# An antibody Fv against the helical face of Nematocida TSR2

The starting design was an antibody Fv modelled against a largely helical surface of the pre-rRNA-processing protein TSR2 from Nematocida. Its light chain (LC) covered a hydrophobic patch, while its heavy chain (HC) lay over an acidic helix end and the following loop.

Target sequence: MLGVDASSKLFFTAIMGWEPITDMIEEGLAPEEIDVISASISDTLSEFGRINKTDSIVLDLEDFLHSVFEEYGVSVSDELLSELVELVMKIHNTKNKNRE

Starting design: VH: EVKLVESGGGLVQPGGSLTLSCATSGFTFSSYGMYWVRQTPEKRLEWVAYIYRKSSRTYYSDAVKGRFTISRDNAKNTLFLQMSRLKSEDTAVYYCARYLHFYIDYWGQGTSVTVSS VL: DVVMTQTPLSLPVSLGDQASISCRSSQSLLPFSSFFQPHWYLQKPGQSPKLLIYKVSNRASGVPDRFSGSGSGTDFTLKISRVEAEDLGVYFCSQIGLRQRVTFGGGTKLEIK

Structure prediction before any mutation:
Amino acid sequence: MLGVDASSKLFFTAIMGWEPITDMIEEGLAPEEIDVISASISDTLSEFGRINKTDSIVLDLEDFLHSVFEEYGVSVSDELLSELVELVMKIHNTKNKNRE
Amino acid sequence: EVKLVESGGGLVQPGGSLTLSCATSGFTFSSYGMYWVRQTPEKRLEWVAYIYRKSSRTYYSDAVKGRFTISRDNAKNTLFLQMSRLKSEDTAVYYCARYLHFYIDYWGQGTSVTVSS
Amino acid sequence: DVVMTQTPLSLPVSLGDQASISCRSSQSLLPFSSFFQPHWYLQKPGQSPKLLIYKVSNRASGVPDRFSGSGSGTDFTLKISRVEAEDLGVYFCSQIGLRQRVTFGGGTKLEIK
């Protein structure tokens, strides 16, 4: 089993609580894939301190999540995607609250 | 058995147009994104275009943007590549390829396009 | 702007030799590069490419266990423990990234000395 850090587990939990995820799982998204997605978010964001809504990494996160989820047949509104992105940012920024 | 069969290649003059087709069978075509990939005479593989399973999203390599159009007909299980303003650099064997979760799992046999005066 | 660099470009071997092919990507500079793992394809003479290894180390169906993939970060390796005649051809590494962009390595021709 890979060493799963606390941030990756929190990102996994955020994805599992995100409204469209149940439909995507029904369309074939495996929990193992969600683990990999969560670990990649954690690994990438670990290179950043506090992230602001206007930072370019936020656009890359939006594109990443859109890319990995679009294949599962569920139309995801921009609002729903933004909700997940904001929760991911909140998790990350809480870990990094002592850095501006 | 997954089958991908390209057709429509041939000899064409620079500035000309050509439409490639890929007939598919052995899988639920409408559930998969699809690629066109080409192999140059130097044997390099180059991505050409991608189309989402529902036609709503397409992506193109910089080399073909504005000149090529990828499309699909899910009712006929067929992928298309419309090529226009062809250049000598477009000479290649063109493959239709099936996308599966960030890799290509099946390739067709290819159709040859030669752009020459 | 992802570049996949394969070495060597030509790999002459005797049957029964071990062979090793290297692929290096520029992806360490891109966000989420740890998610977008490379794959290996074999193109035998006169044939189209076929999937050999996906996601670094997973053998595609029907691929013998003498093929193995490994690597992490930007450095990836394909090994063949005992080369057979059916293994001859051109090997490509590849990766699909954001916005469905695909990059291929330049290929490594495995051929008889």

Numbering is sequential along each chain, rather than by an antibody scheme, and residues without an HC or LC label belong to the target. All structures and effects described here are computational predictions, untested by experiment.

In CDR-L1, LC Phe32 nestled among Ile41, Thr44, Asp60, Leu61 and Phe64, and LC Phe35 among Val36, Ile37, Ser40, Phe64 and Val68. LC Phe36 and LC Leu98 also met Phe64, while LC Arg99 paired with Asp63. Further along, HC Arg57, HC Tyr99 and HC His101 hydrogen-bonded to His66, Glu71 and Tyr72, respectively. Each trial was made from, and compared with, the best design so far, called the reference.

## The Phe64 patch and its acidic border

Trial 1 combined LC Phe32Ile + LC Phe35Lys, and predicted binding was greatly reduced. Both rings had rested on the hydrophobic patch, and the variant could not be placed reliably. Isoleucine offers less surface and lysine brings a charge among nonpolar side chains, so either could have been responsible.

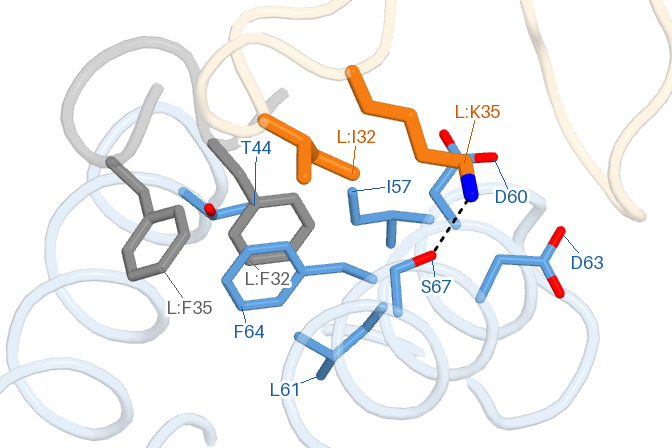
LC Phe32Ile + LC Phe35Lys near Thr44, Leu61 and Phe64, with old side chains in gray, new ones in orange and target residues in blue. The close-ups each come from a single predicted structure, whose polar contacts are dashed; a bond that most other predictions lack is treated as absent in the text.

In trial 2, HC Tyr50Ala improved predicted binding and was carried forward. This CDR-H2 tyrosine had only grazed Glu70, and alanine made no lasting contact. Elsewhere, HC Arg53 gained packing against Gly73 and HC Phe102 against Glu71, suggesting an indirect benefit from how the neighbouring side chains settled.

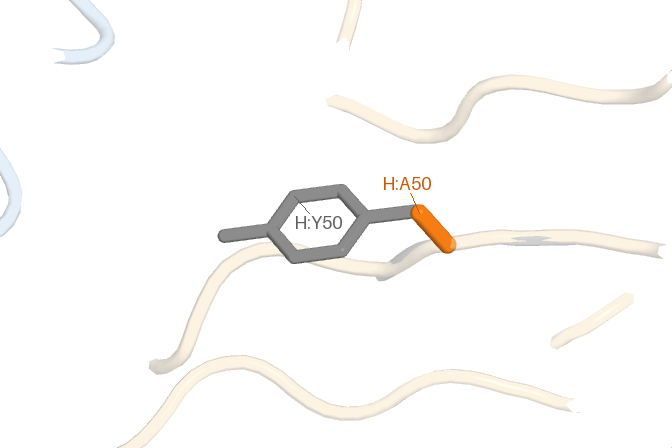
HC Tyr50Ala, with the old binder overlaid on the new pose and no target residue near enough to draw.

Predicted binding was essentially unchanged by HC Leu100Val in trial 3, and the reference kept leucine. Both side chains merely brushed Glu71 from CDR-H3, so shortening one altered little at the interface.

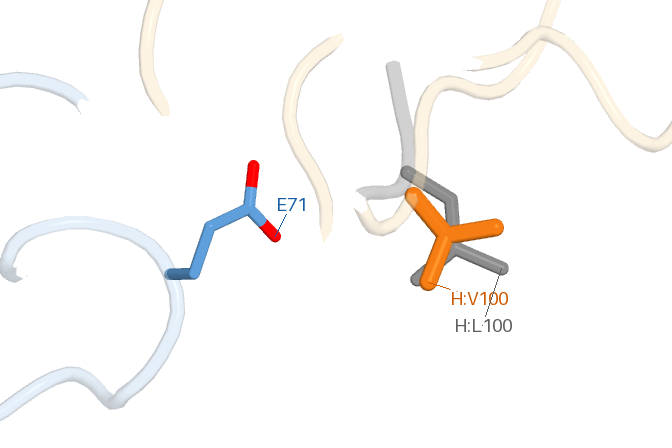
HC Leu100Val beside Glu71.

Trial 4, LC Leu98Phe, reduced predicted binding. The ring touched Asp60 and Phe64, as the CDR-L3 leucine had, but HC Arg53 lost its contact with Gly73. The bulkier, stiffer side chain may have changed how the Fv sat without reaching any new partner.

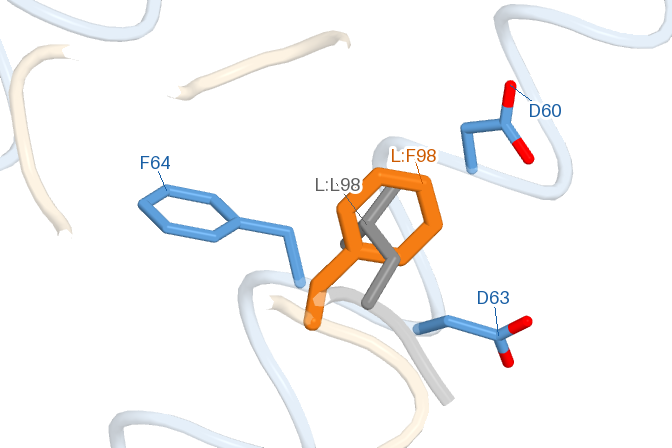
LC Leu98Phe with Asp60, Asp63 and Phe64.

Trial 5 paired HC Leu100Val + LC Gln100Lys, which reduced predicted binding. In CDR-L3, a glutamine that scarcely reached Ser67 became a lysine salt-bridged to Glu71, while the valine had no stable contact. However, the pose moved, separating HC Tyr52 from His66 and HC Arg53 from Gly73, and breaking a backbone hydrogen bond between HC His101 and Glu71. These losses apparently outweighed the new charge pair.

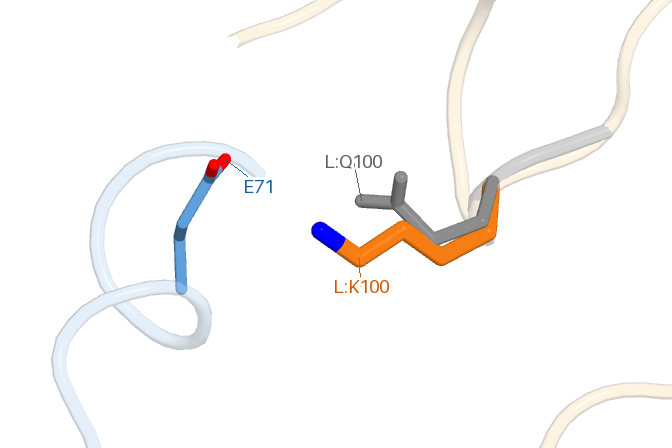
LC Gln100Lys and Glu71, with the old binder overlaid on the new pose.

## CDR-L1 along the helices

With LC Phe32Tyr + LC Phe35Met, in trial 6, predicted binding was sharply reduced. No dependable pose replaced the original packing around Phe64. Although both edits look conservative, tyrosine adds a hydroxyl that is costly to bury, and methionine replaces a flat ring with a flexible chain. Their effects could not be separated.

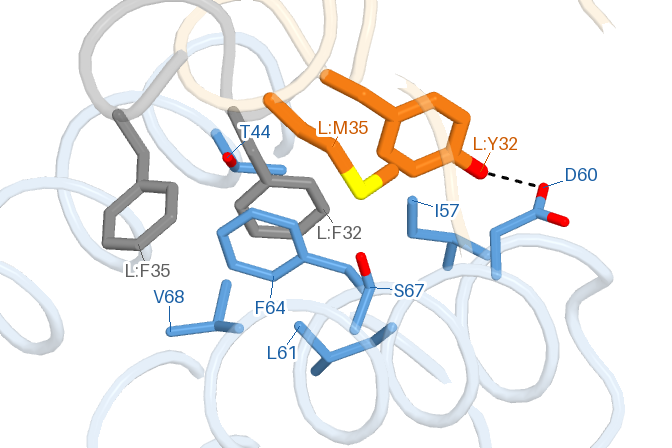
LC Phe32Tyr + LC Phe35Met with Thr44, Leu61, Phe64 and Val68.

Trial 7 made LC Phe32Trp alone and greatly reduced predicted binding. Phenylalanine had combined its packing with a backbone hydrogen bond to Thr44, whereas the tryptophan variant found no convincing placement. Aromatic character was therefore insufficient, probably because the space between Ile41, Leu61 and Phe64 could not take the larger indole.

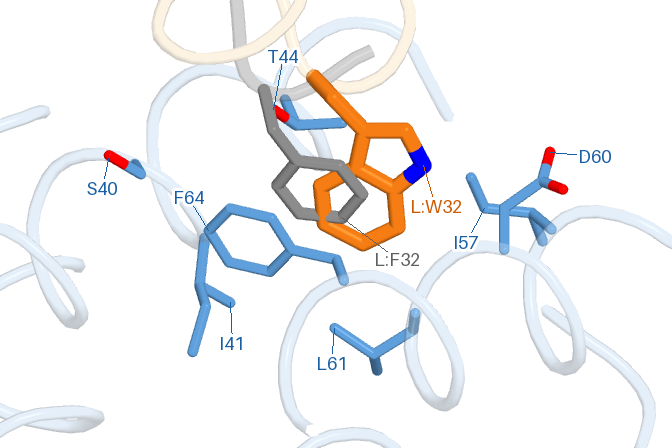
LC Phe32Trp among Ile41, Thr44, Asp60, Leu61 and Phe64.

LC Pro31Asn followed in trial 8, with a large reduction in predicted binding. Proline had lain against Ile57 and Asp60; asparagine met Thr44 instead, and HC Arg53 lost Gly73. Proline plausibly supplied both a nonpolar contact and a backbone restraint that positioned the adjacent LC Phe32.

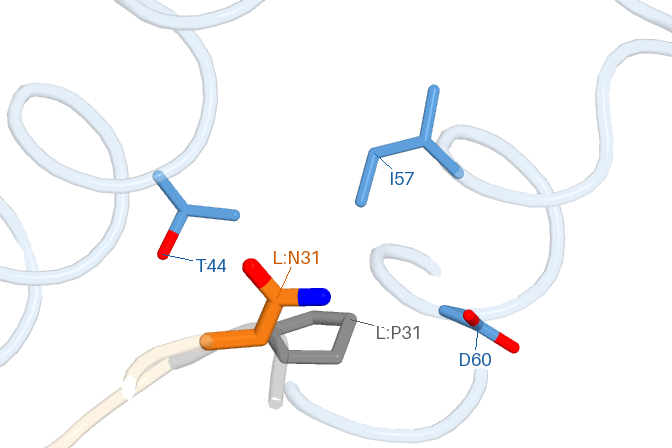
LC Pro31Asn with Thr44, Ile57 and Asp60.

## Around Glu71 and the light-chain contacts

Trial 9 introduced HC Ser56Asp + HC Tyr99Asn, improving predicted binding and giving a new reference. In CDR-H3, asparagine kept the hydrogen bond to Glu71 without tyrosine's packing. In CDR-H2, serine had hardly touched Glu70, and aspartate placed a like charge near it, normally a penalty. Meanwhile, HC Arg57 gained a salt bridge to Glu62, and LC Ser34 lost a hydrogen bond to Ser40. The bridge may have tipped the balance, but neither edit can be credited alone.

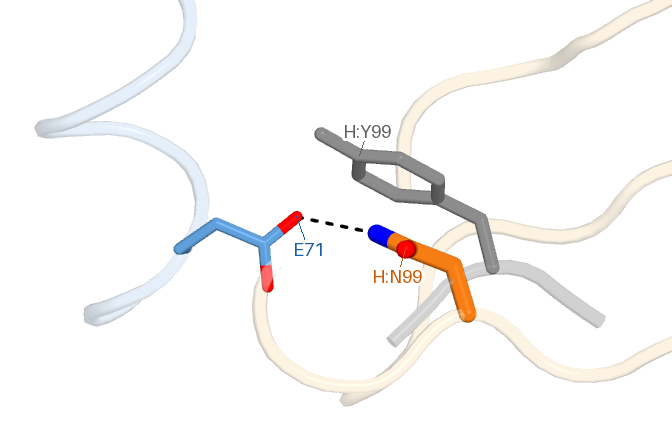
HC Tyr99Asn beside Glu71.

In trial 10, LC Pro31Ser strongly reduced predicted binding. Proline had rested on Ile57, and with serine the complex became uncertain. As with asparagine, a more flexible, polar residue seemed unable to do proline's job.

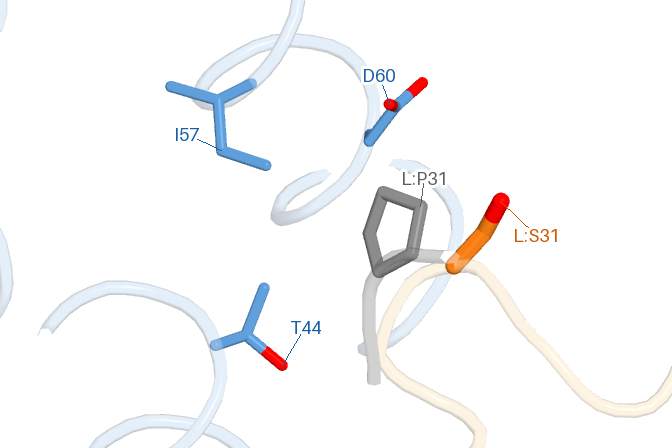
LC Pro31Ser with Thr44, Ile57 and Asp60.

Trial 11, LC Phe36Arg + LC Leu98Ile, left predicted binding greatly reduced. Both original residues had contacted Phe64, the leucine also meeting Asp60 and Asp63, and the variant had no reliable pose. A charge beside the target's ring, or isoleucine's branching near the backbone, could have disrupted this packing.

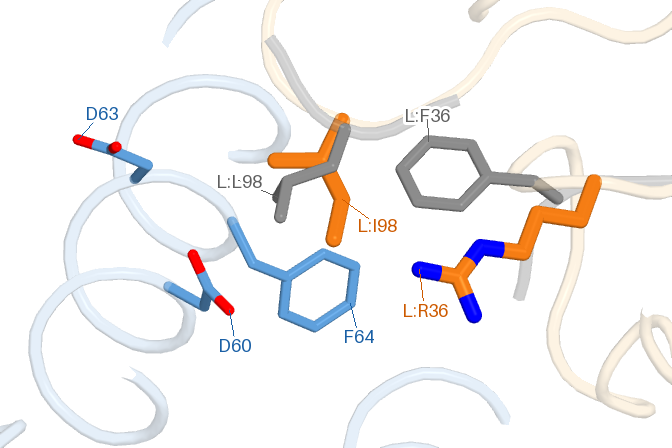
LC Phe36Arg + LC Leu98Ile overlaid on the earlier design's pose, with Asp60, Asp63 and Phe64.

Trial 12, HC Ala50Phe + LC Gln100Lys, greatly improved predicted binding, and both edits entered the reference. Lysine again traded a marginal contact with Ser67 for a salt bridge to Glu71, while phenylalanine, like alanine, had no persistent target contact. New hydrogen bonds joined HC Tyr59 to Asp63, HC His101 to Glu71 and LC Ser34 to Ser40. HC Arg57 lost a bridge to Asp63, and HC Tyr52 and HC Phe102 parted from Ser67 and Glu71, respectively.

The same lysine had accompanied a reduction in trial 5, so its value may have depended on the surrounding edits. The return of a ring at HC position 50 also cautioned against reading trial 2 as simple relief of crowding. Direct contacts did not explain that position's preferences.

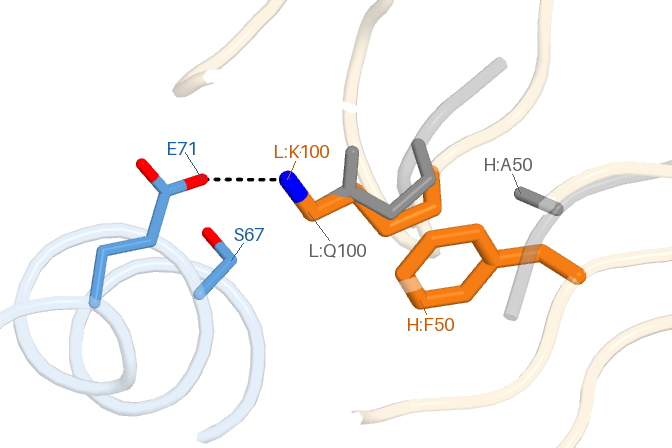
HC Ala50Phe + LC Gln100Lys with Ser67 and Glu71.

## From the Glu70 edge to Asp60 and Phe64

Predicted binding was severely reduced by HC Arg53Thr + LC Phe35Pro in trial 13. In the reference, this CDR-H2 arginine held Glu70 through a salt bridge and a hydrogen bond to its backbone, while the phenylalanine covered Val36, Ile37, Phe64 and Val68. The variant could not be positioned with confidence. Threonine lacks arginine's charge and reach, and proline removes the aromatic surface, so both sites may have suffered.

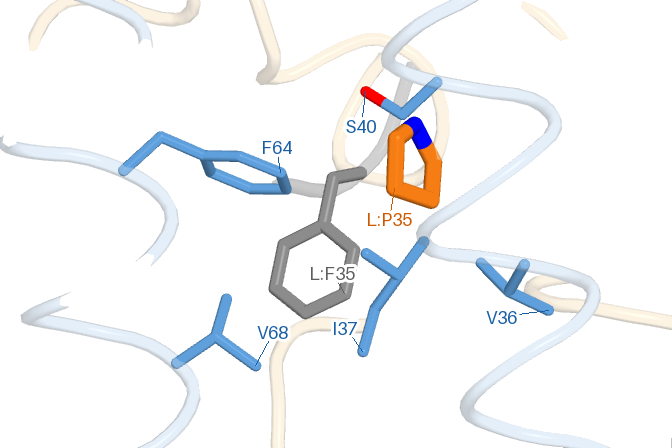
LC Phe35Pro with Val36, Ile37, Ser40, Phe64 and Val68.

The single edit of trial 14, LC Arg99His, greatly reduced predicted binding. Histidine still packed against and hydrogen-bonded to Asp63, but arginine's salt bridge to Asp60 disappeared. Links from HC Arg57 to Glu62 and HC Tyr59 to Asp63 also went, and HC His101 lost a hydrogen bond to Glu71 while gaining contact with Tyr72. The shorter, mostly neutral histidine probably could not anchor CDR-L3 on this acidic stretch.

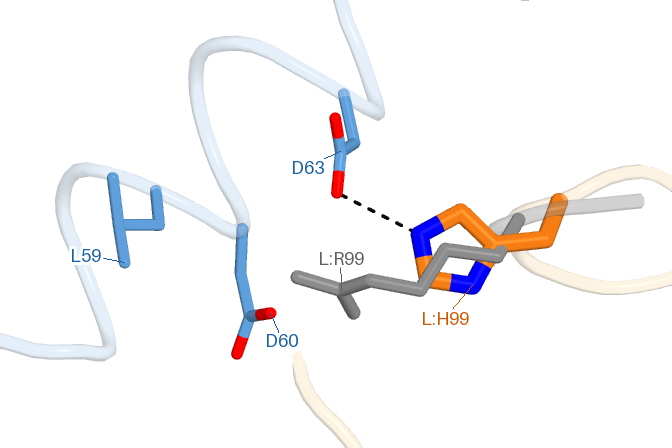
LC Arg99His with Leu59, Asp60 and Asp63.

Trial 15 combined HC Arg53Tyr + HC Leu100Gln, and predicted binding was much reduced. Tyrosine only skimmed Glu70 and Gly73, and glutamine lost leucine's faint contact with Glu71. Some packing appeared elsewhere, but HC Asp56, HC Arg57 and HC Tyr59 lost polar links to His66, Glu62 and Asp63, respectively. Losing the arginine's hold on Glu70 may have loosened CDR-H2, although the glutamine could also have contributed.

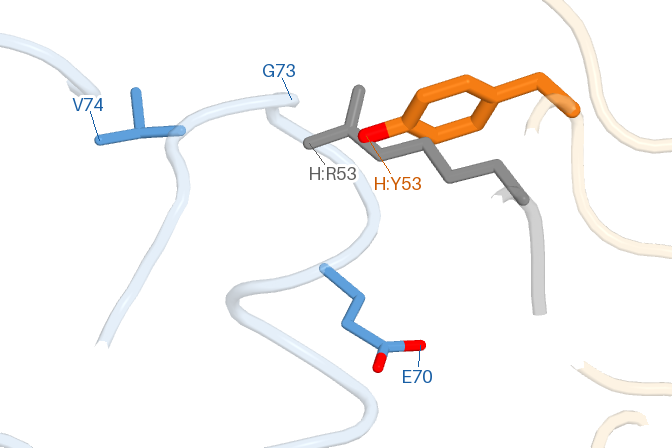
HC Arg53Tyr with Glu70, Gly73 and Val74.

In trial 16, LC Phe36Leu + LC Leu98Tyr brought a large reduction in predicted binding. The original pair had both pressed on Phe64, and exchanging their aromatic and aliphatic characters left no trustworthy pose. Shape at each position seemed to matter beyond overall hydrophobicity.

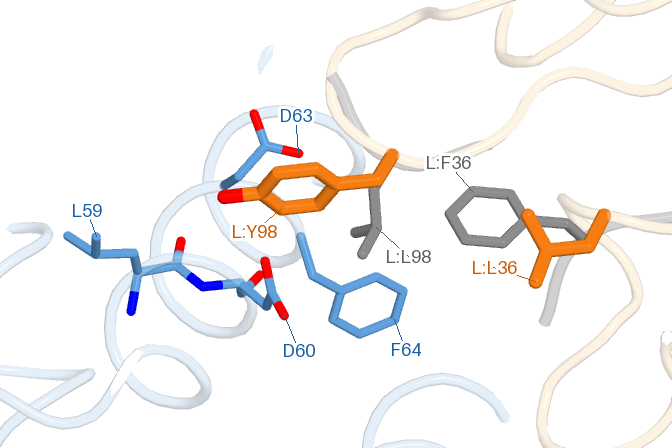
LC Phe36Leu + LC Leu98Tyr overlaid on the earlier design's pose, with Asp60, Asp63 and Phe64.

## The interface as a whole

The best design came from trial 12. It differed from the start by HC Tyr50Phe + HC Ser56Asp + HC Tyr99Asn + LC Gln100Lys, and its predicted binding was greatly improved, with a confidently modelled interface.

Final design: VH: EVKLVESGGGLVQPGGSLTLSCATSGFTFSSYGMYWVRQTPEKRLEWVAFIYRKSDRTYYSDAVKGRFTISRDNAKNTLFLQMSRLKSEDTAVYYCARNLHFYIDYWGQGTSVTVSS VL: DVVMTQTPLSLPVSLGDQASISCRSSQSLLPFSSFFQPHWYLQKPGQSPKLLIYKVSNRASGVPDRFSGSGSGTDFTLKISRVEAEDLGVYFCSQIGLRKRVTFGGGTKLEIK

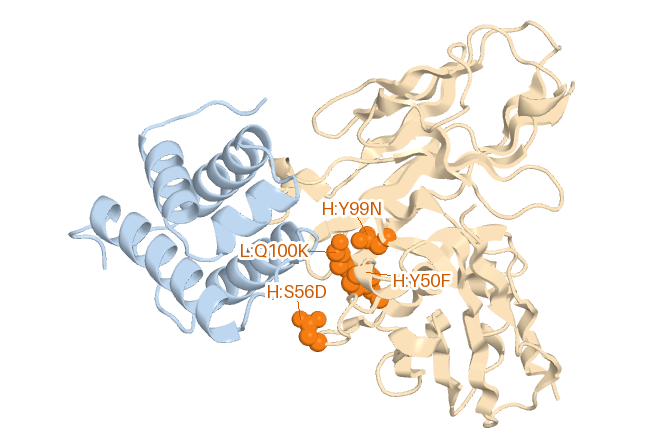
The final complex, with the target in pale blue, the binder in pale orange and side chains that differ from the start as orange spheres.

The predictions favored a closely fitted hydrophobic core around Phe64, built from phenylalanines at LC positions 32, 35 and 36 and leucine at LC 98, with LC Pro31 alongside on Ile57. Single edits supported LC Pro31, LC Phe32 and LC Leu98 directly, whereas the other rings were changed only in pairs of edits.

Along the acidic border, they favored long, positive side chains: LC Arg99 at Asp60, HC Arg53 at Glu70, HC Arg57 at Glu62 and Asp78, and, in the final background, LC Lys100 at Glu71. HC Tyr59, HC Asn99 and HC His101 supplied supporting hydrogen bonds. The predictions argued against larger rings or charges in the core, polar replacements for the proline, and removal of the arginines facing Asp60 and Glu70. Even a new salt bridge had to be judged together with its modelled effect on the rest of the interface.